Client: What is the target, and where does the binder sit?

Consultant: It is a MEDS domain-containing protein from a Nitrospirota bacterium. The site is a helical stretch rich in aromatic residues, plus neighbouring loops and strands. All structures here are computed, and every verdict on binding comes from a prediction rather than a measurement.

Client: The target sequence is: MALFRVKYLRFMSLTCDTRPQGRHEIVISESLSTKEAHKALFCFDDEAYQIAGEGLFSALRQSASEGALKIHISGGWEWMLCLALWKEGRPAREEVFSLLKTLGLSDDDLRPFTSPDCNDIFHYLCYGQRFDVFRRLCTKAKRVSETKIIHTGSIRINCHLVAEETGQIVASSL

The starting nanobody, numbered sequentially rather than by an antibody scheme, is: QVQLQESGGGLVQAGGSLRLSCAASGNISSISSFGWYRQAPGKEREFVAAILKAGGTFYADSVKGRFTISRDNAKNTVYLQMNSLKPEDTAVYYCASHLLRYWGQGTQVTVSS

Predicted starting complex, target first:
Amino acid sequence: MALFRVKYLRFMSLTCDTRPQGRHEIVISESLSTKEAHKALFCFDDEAYQIAGEGLFSALRQSASEGALKIHISGGWEWMLCLALWKEGRPAREEVFSLLKTLGLSDDDLRPFTSPDCNDIFHYLCYGQRFDVFRRLCTKAKRVSETKIIHTGSIRINCHLVAEETGQIVASSL
Amino acid sequence: QVQLQESGGGLVQAGGSLRLSCAASGNISSISSFGWYRQAPGKEREFVAAILKAGGTFYADSVKGRFTISRDNAKNTVYLQMNSLKPEDTAVYYCASHLLRYWGQGTQVTVSS
């Protein structure tokens, strides 16, 4: 029987991807769970990780000011929405719906969701196996973040969406 | 660790009904969302129905109006009531939970014309 695996994970080796980790490549993670999800695939040393909790944007700005050249962001649904909308704090339901329509959801997909809690939408997309939407969201989050971070050099940002219930990356911008 | 066990499959004539069950056991400390999937010979596994933690239900277009997903939280069991069955519903039906992390072994449904 197929184990839980997203399309992104099926293309990766089961062995950790080991490469040099300079002081300029770091990971901003939402929680211990999202850190461990990233570490299971990339095997970075613990010193590369920063658990930011609710401080995503301040952690991004701080890392950029300290000379980071490549930043991995490992977080849940709301973190990816916040990055894609460039919104500090919880985005409004209407902002989320507008974004999701640009990523491929229809009005029919969204009609059942009347609650301001958008986490049910994430579960809906998981069970519907709409991983294409997750990939587009991570790509949008990457592009917006790379544009909005004010810095004299270019910073590469990679976004990793973690299903916090399972502790597994379900999509990445790579 | 969560184990899922499907039951209730079998052979049925077109137009008939079946009720599938999926019993969850193991380390289940909270209510989860569940999904039903099916795979016909030579085809990719496809989504059938899901029931979310808050109770919302969703169906593939091909089964809307004919299939109903429900749950009994006291028994940690999810059901799929399948009515008006067609030969194209013939498949192995799988239960999944925890955002597709856990899968059952499947139960065969065969709909004869």

I'll mutate only the nanobody, comparing each candidate with the running best. Ser33 in CDR1 hydrogen-bonds to the target's His123 and, through its backbone, to Tyr127. Is the Ser33 to Leu variant predicted to lose affinity?

Consultant: Yes, a great deal, and no reliable pose emerges. Leucine is bulkier and has no side-chain hydrogen bonding, so this spot may prefer something compact and polar.

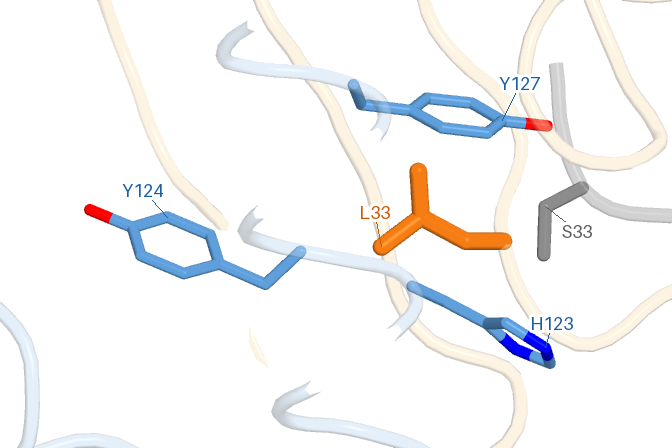
Ser33 to Leu near His123, Tyr124 and Tyr127, with the old side chain gray, the new one orange and target residues blue. Each close-up shows one of several predicted models, with close polar atoms joined by dashes; the description keeps to bonds found in a majority of the models.

Client: Phe34 in CDR1 only grazes the target's Tyr127. Say whether Phe34 to Ala raises predicted binding.

Consultant: It does, and becomes the running best. Alanine also makes little contact, but the binder's Ser33 and Leu52 gain interactions with Tyr127, while contacts with the target's Asp120, His123 and Glu165 are lost. Removing the ring may let the loop settle differently.

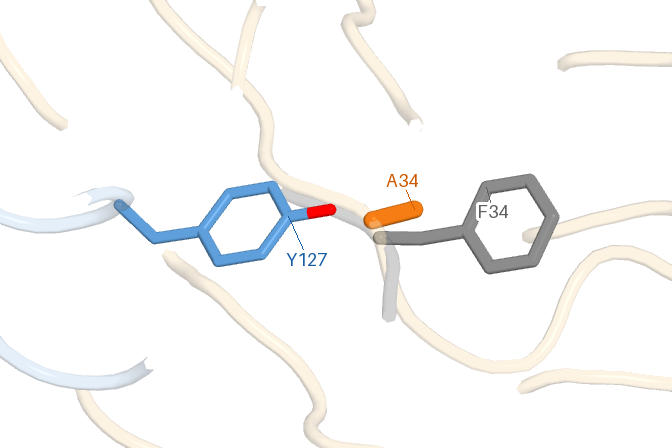
Phe34 to Ala beside the target's Tyr127.

Client: Ala54 in CDR2 has no steady contact, and His98 in CDR3 makes a backbone hydrogen bond to the target's Tyr127. What is your best estimate for Ala54 to Ser with His98 to Lys: does it strengthen, weaken or preserve binding?

Consultant: Strengthens, by this prediction, so both carry forward. Ser54 hydrogen-bonds to the target's Asp120, and Lys98 keeps the backbone bond while resting against Glu165. A hydroxyl and a positive charge both suit acidic neighbours, though neither can be credited alone.

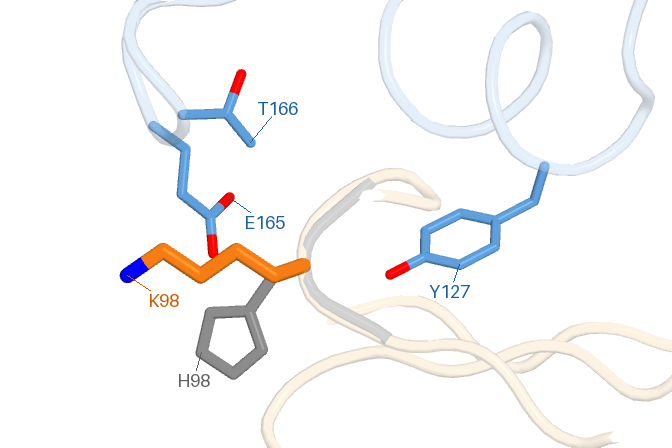
His98 to Lys near the target's Tyr127, Glu165 and Thr166.

Client: Ala34 brushes the target's Tyr127, while Leu99 in CDR3 packs against His123, Cys126 and Tyr127. For Ala34 to Asp with Leu99 to Gln, is modelled binding stronger or weaker?

Consultant: Much weaker, with no dependable pose. Glutamine may suit leucine's snug site poorly, or aspartate may disturb CDR1; the pair cannot separate these.

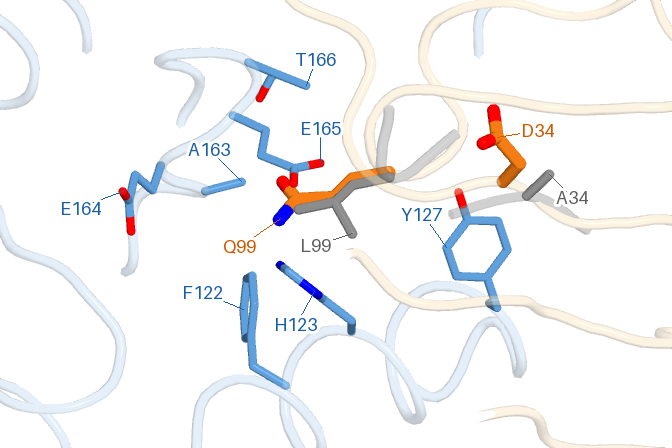
Leu99 to Gln and Ala34 to Asp, with target residues including His123, Tyr127 and Glu165.

Client: Take that same packed leucine alone. Is the predicted effect of Leu99 to Arg on affinity positive, negative or null?

Consultant: Strongly negative, and the model cannot place the binder with confidence. Although the target's Glu165 is nearby, a long, charged side chain probably fits badly where leucine makes hydrophobic contact.

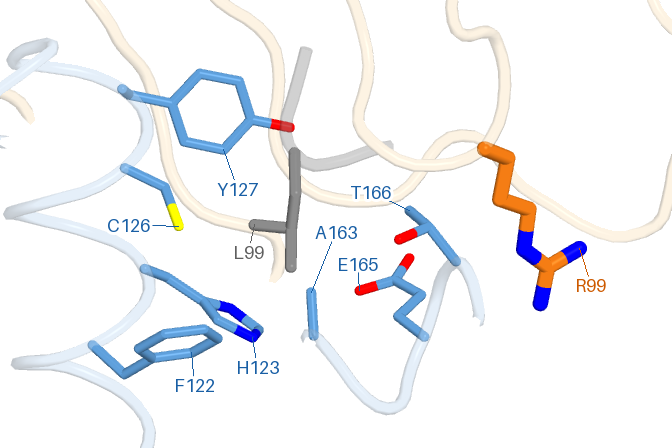
Leu99 to Arg, overlaid on the earlier pose near the target's His123, Cys126 and Tyr127.

Client: Ser33 now packs against and hydrogen-bonds to the target's Tyr127. Is the Ser33 to Asp variant expected to bind less or more avidly than the running best?

Consultant: About equally, so serine stays. Aspartate keeps those contacts and adds a hydrogen bond to the target's His123, but the binder's Arg101 loses one to Thr166. Alongside the leucine result, this suggests a preference for small polar residues.

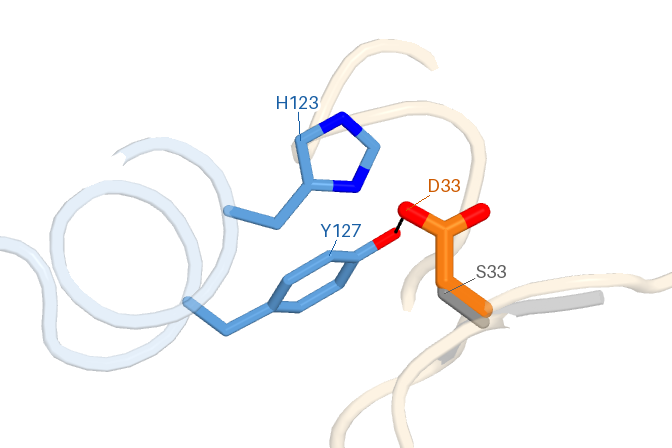
Ser33 to Asp beside the target's His123 and Tyr127.

Client: Gly56 in CDR2 makes no lasting contact. Does the Gly56 to Ile variant lose predicted affinity?

Consultant: No, it gains affinity in the model and becomes the running best. Isoleucine lies against the target's Pro112 and Phe113, probably covering a hydrophobic patch that glycine cannot reach. The binder's Leu99 also regains contact with Glu165.

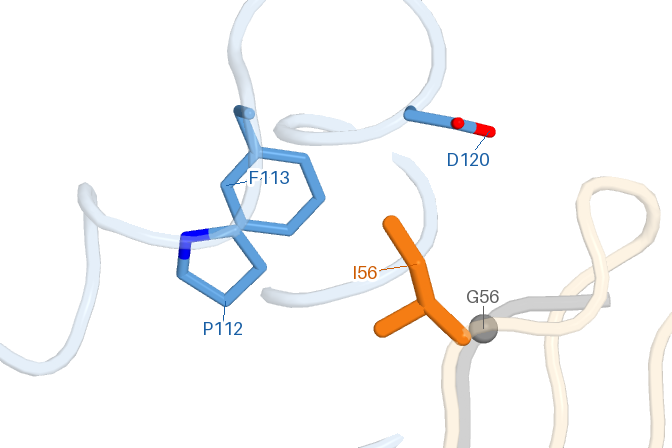
Gly56 to Ile near the target's Pro112, Phe113 and Asp120.

Client: Lys98 contacts the target's Tyr127 and Glu165, and Leu100 in CDR3 leans on Tyr127. Say whether Lys98 to Pro with Leu100 to Gly raises computed binding.

Consultant: It doesn't; it lowers it, and the pose shifts. Pro98 touches the target's His123 and Tyr127 but loses the backbone hydrogen bond, while Gly100 only skims Met1. Proline's lack of a backbone NH and glycine's lack of a side chain could each contribute.

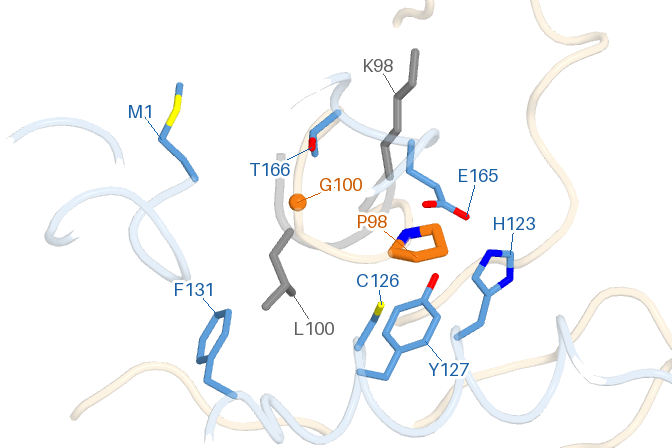
Lys98 to Pro and Leu100 to Gly, with target residues including Met1, His123 and Tyr127.

Client: Ser54 hydrogen-bonds to the target's Asp120, and Phe58 in CDR2 rests on Tyr124 and Tyr127. Would you estimate that Ser54 to Thr with Phe58 to Trp strengthens, weakens or preserves binding?

Consultant: Roughly preserves it, by this prediction, so neither is kept. Trp58 meets the same tyrosines, while Thr54 hardly reaches Asp120. Either that hydrogen bond is dispensable or the larger ring offsets its loss.

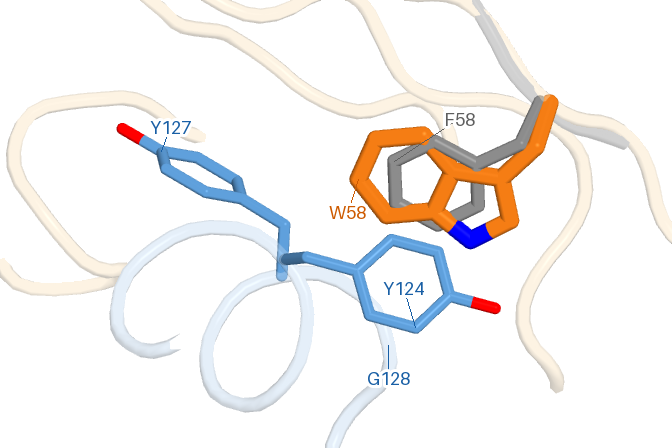
Phe58 to Trp near the target's Tyr124, Tyr127 and Gly128, with the old binder overlaid on the new pose.

Client: Ala34 and Gly35 both just graze the target's Tyr127. Pick the word for predicted binding after Ala34 to Asn with Gly35 to Arg: stronger or weaker?

Consultant: Weaker, by a wide margin, with no trustworthy pose. Both side chains grow, so crowding near Tyr127 is plausible, though either could be responsible.

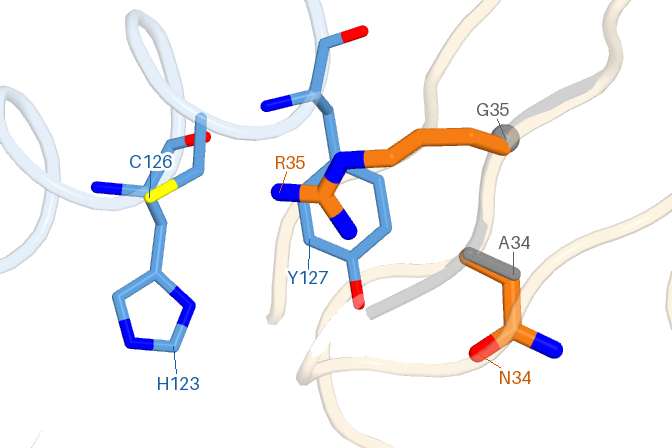
Gly35 to Arg and Ala34 to Asn, overlaid on the earlier pose near the target's His123, Cys126 and Tyr127.

Client: Lys98 lies against the target's Glu165, with its backbone bonded to Tyr127. Is the modelled effect of Lys98 to Met positive, negative or null?

Consultant: Essentially null, and lysine stays. Methionine keeps the backbone bond and gives up Glu165, suggesting that the positive charge matters little.

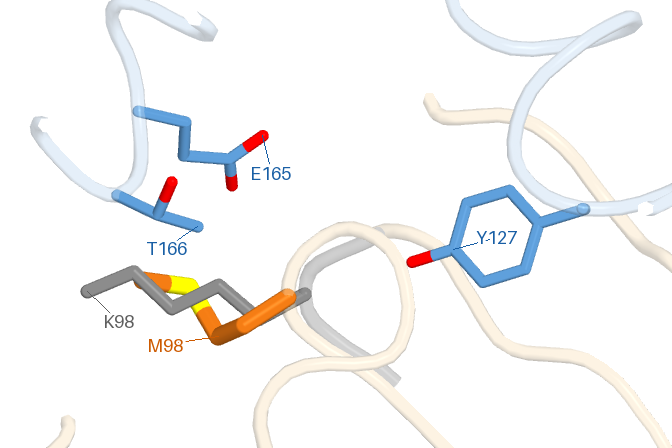
Lys98 to Met near the target's Tyr127, Glu165 and Thr166.

Client: Leu99 touches the target's His123, Cys126, Tyr127 and Glu165. Is Leu99 to Ile predicted to bind less or more avidly?

Consultant: About equally, so leucine remains. Isoleucine retains all those contacts and adds Thr166. Unlike arginine, it matches leucine's size and hydrophobicity, which are probably what this site requires.

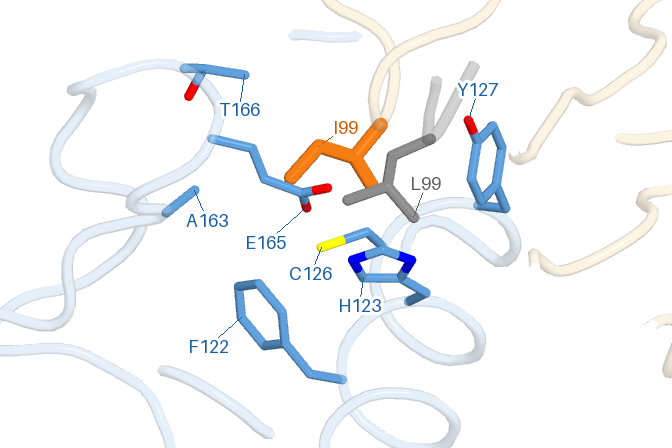
Leu99 to Ile among target residues including His123, Cys126, Tyr127 and Thr166.

Client: Gly35 scarcely meets the target's Tyr127, and Leu52 in CDR2 packs against Asp120, His123 and Tyr124. Does Gly35 to Ala with Leu52 to Val lose affinity in the model?

Consultant: Yes, predicted affinity is lost. Ala35 now presses on Tyr127, and Val52 no longer reaches Tyr124. The added methyl may crowd, or valine may be too short.

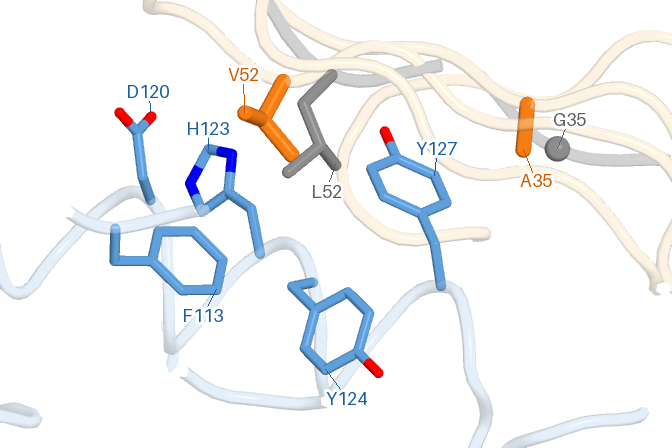
Leu52 to Val and Gly35 to Ala near the target's Asp120, His123, Tyr124 and Tyr127.

Client: Ala96 in CDR3 is at the fringe of the target's Tyr127, and Leu99 packs against it and its neighbours. Say whether Ala96 to Trp with Leu99 to Glu raises predicted binding.

Consultant: It doesn't; it lowers it sharply, and the binder adopts a different pose. Trp96 takes up contacts with the target's His123 and Glu165, while Glu99 holds none steadily. That fits a hydrophobic preference at 99, though tryptophan's bulk could also be responsible.

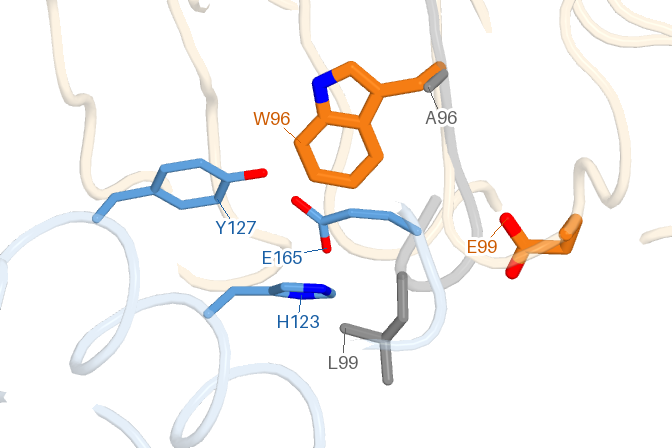
Leu99 to Glu and Ala96 to Trp near the target's His123, Tyr127 and Glu165, with the old binder overlaid on the new pose.

Client: Leu100 rests on the target's Tyr127. By your estimate, does Leu100 to Tyr strengthen, weaken or preserve binding?

Consultant: Weakens it greatly, by this prediction. Tyr100 contacts the target's Ala2, Leu3, Phe4 and Thr166 instead. The pose shifts, and the binder's Ser33 and Tyr37 lose hydrogen bonds to Tyr127. The ring may not fit leucine's place, and its new contacts apparently do not compensate.

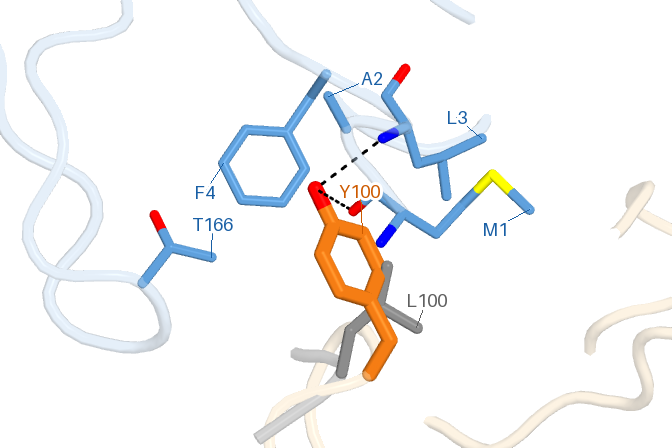
Leu100 to Tyr near the target's Ala2, Leu3, Phe4 and Thr166, with the old binder overlaid on the new pose.

Client: Phe58 and Leu100 both touch the target's Tyr127, and Phe58 also meets Tyr124. With Phe58 to Leu and Leu100 to Ile, is computed binding stronger or weaker?

Consultant: Weaker. Ile100 keeps Tyr127 and adds the target's Gln129 and Phe131, but Leu58 loses Tyr127, and the binder's Ile56 loses Pro112. The missing aromatic ring is a plausible cause, though isoleucine may share responsibility.

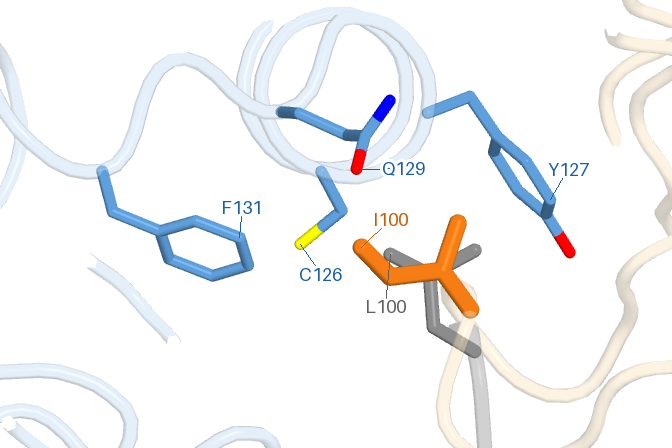
Leu100 to Ile near the target's Cys126, Tyr127, Gln129 and Phe131.

Client: Leu52 sits against the target's Asp120, His123 and Tyr124. Is the expected effect of Leu52 to Met on affinity positive, negative or null?

Consultant: Negative. Methionine touches the same residues, so the contacts offer no clear explanation. Leucine's branched, less flexible shape may simply fit better.

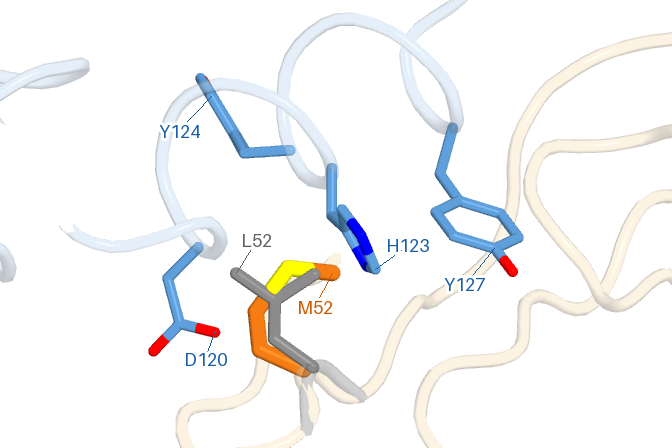
Leu52 to Met near the target's Asp120, His123 and Tyr124, with the old binder overlaid on the new pose.

Client: Ser54 hydrogen-bonds to the target's Asp120. Is Ser54 to Ile predicted to bind less or more avidly than the running best?

Consultant: Less avidly. Isoleucine trades that bond for contact with the target's Pro112 and Phe113; the pose shifts, and the binder's Ser33 and Tyr37 lose hydrogen bonds to Tyr127. Since the threonine candidate holds up without the Asp120 bond, hydrophobic bulk seems the likelier problem.

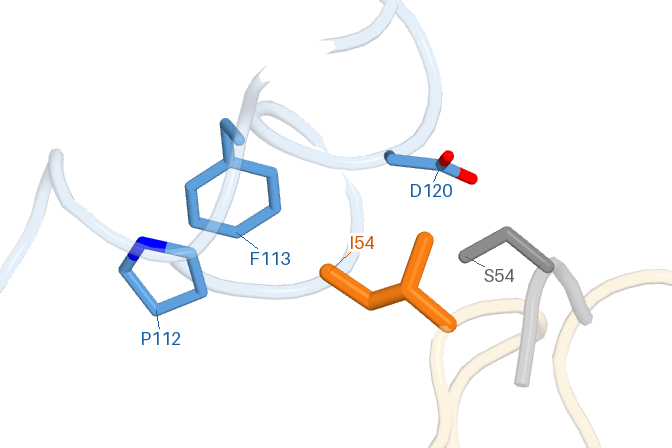
Ser54 to Ile near the target's Pro112, Phe113 and Asp120.

Client: Which design is best overall?

Consultant: The one combining Phe34 to Ala, Ala54 to Ser, His98 to Lys and Gly56 to Ile. It has a confidently modelled interface and far better predicted binding than the start.

Its sequence is: QVQLQESGGGLVQAGGSLRLSCAASGNISSISSAGWYRQAPGKEREFVAAILKSGITFYADSVKGRFTISRDNAKNTVYLQMNSLKPEDTAVYYCASKLLRYWGQGTQVTVSS

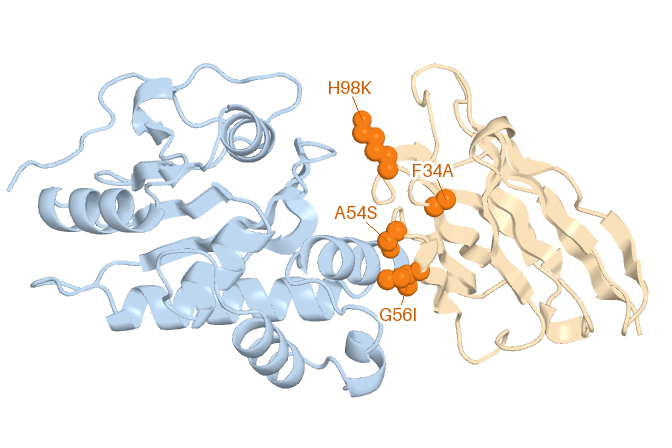
The final complex, with the target pale blue, the binder pale orange and the changed side chains as orange spheres.

Client: What does this target want from a binder?

Consultant: The predictions favor a close fit around the target's Tyr127, with hydrogen bonds from the binder's Tyr37 and the backbones of 33, 98 and 99, and packing from Phe47, Ala50, Phe58 and Leu100. On the binder, they favor leucine or isoleucine at 99, leucine at 52 and 100, and isoleucine at 56 to cover the target's Pro112 and Phe113. Small polar residues suit 33, alanine suits 34, and lysine or methionine serves at 98. Paired mutations suggest, less firmly, glycine at 35, serine or threonine at 54 and an aromatic ring at 58.

They disfavor bulky hydrophobic residues at 33 and 54, charge at 99 and tyrosine at 100. New contacts seem to help little when they pull the binder out of its position around the target's Tyr127.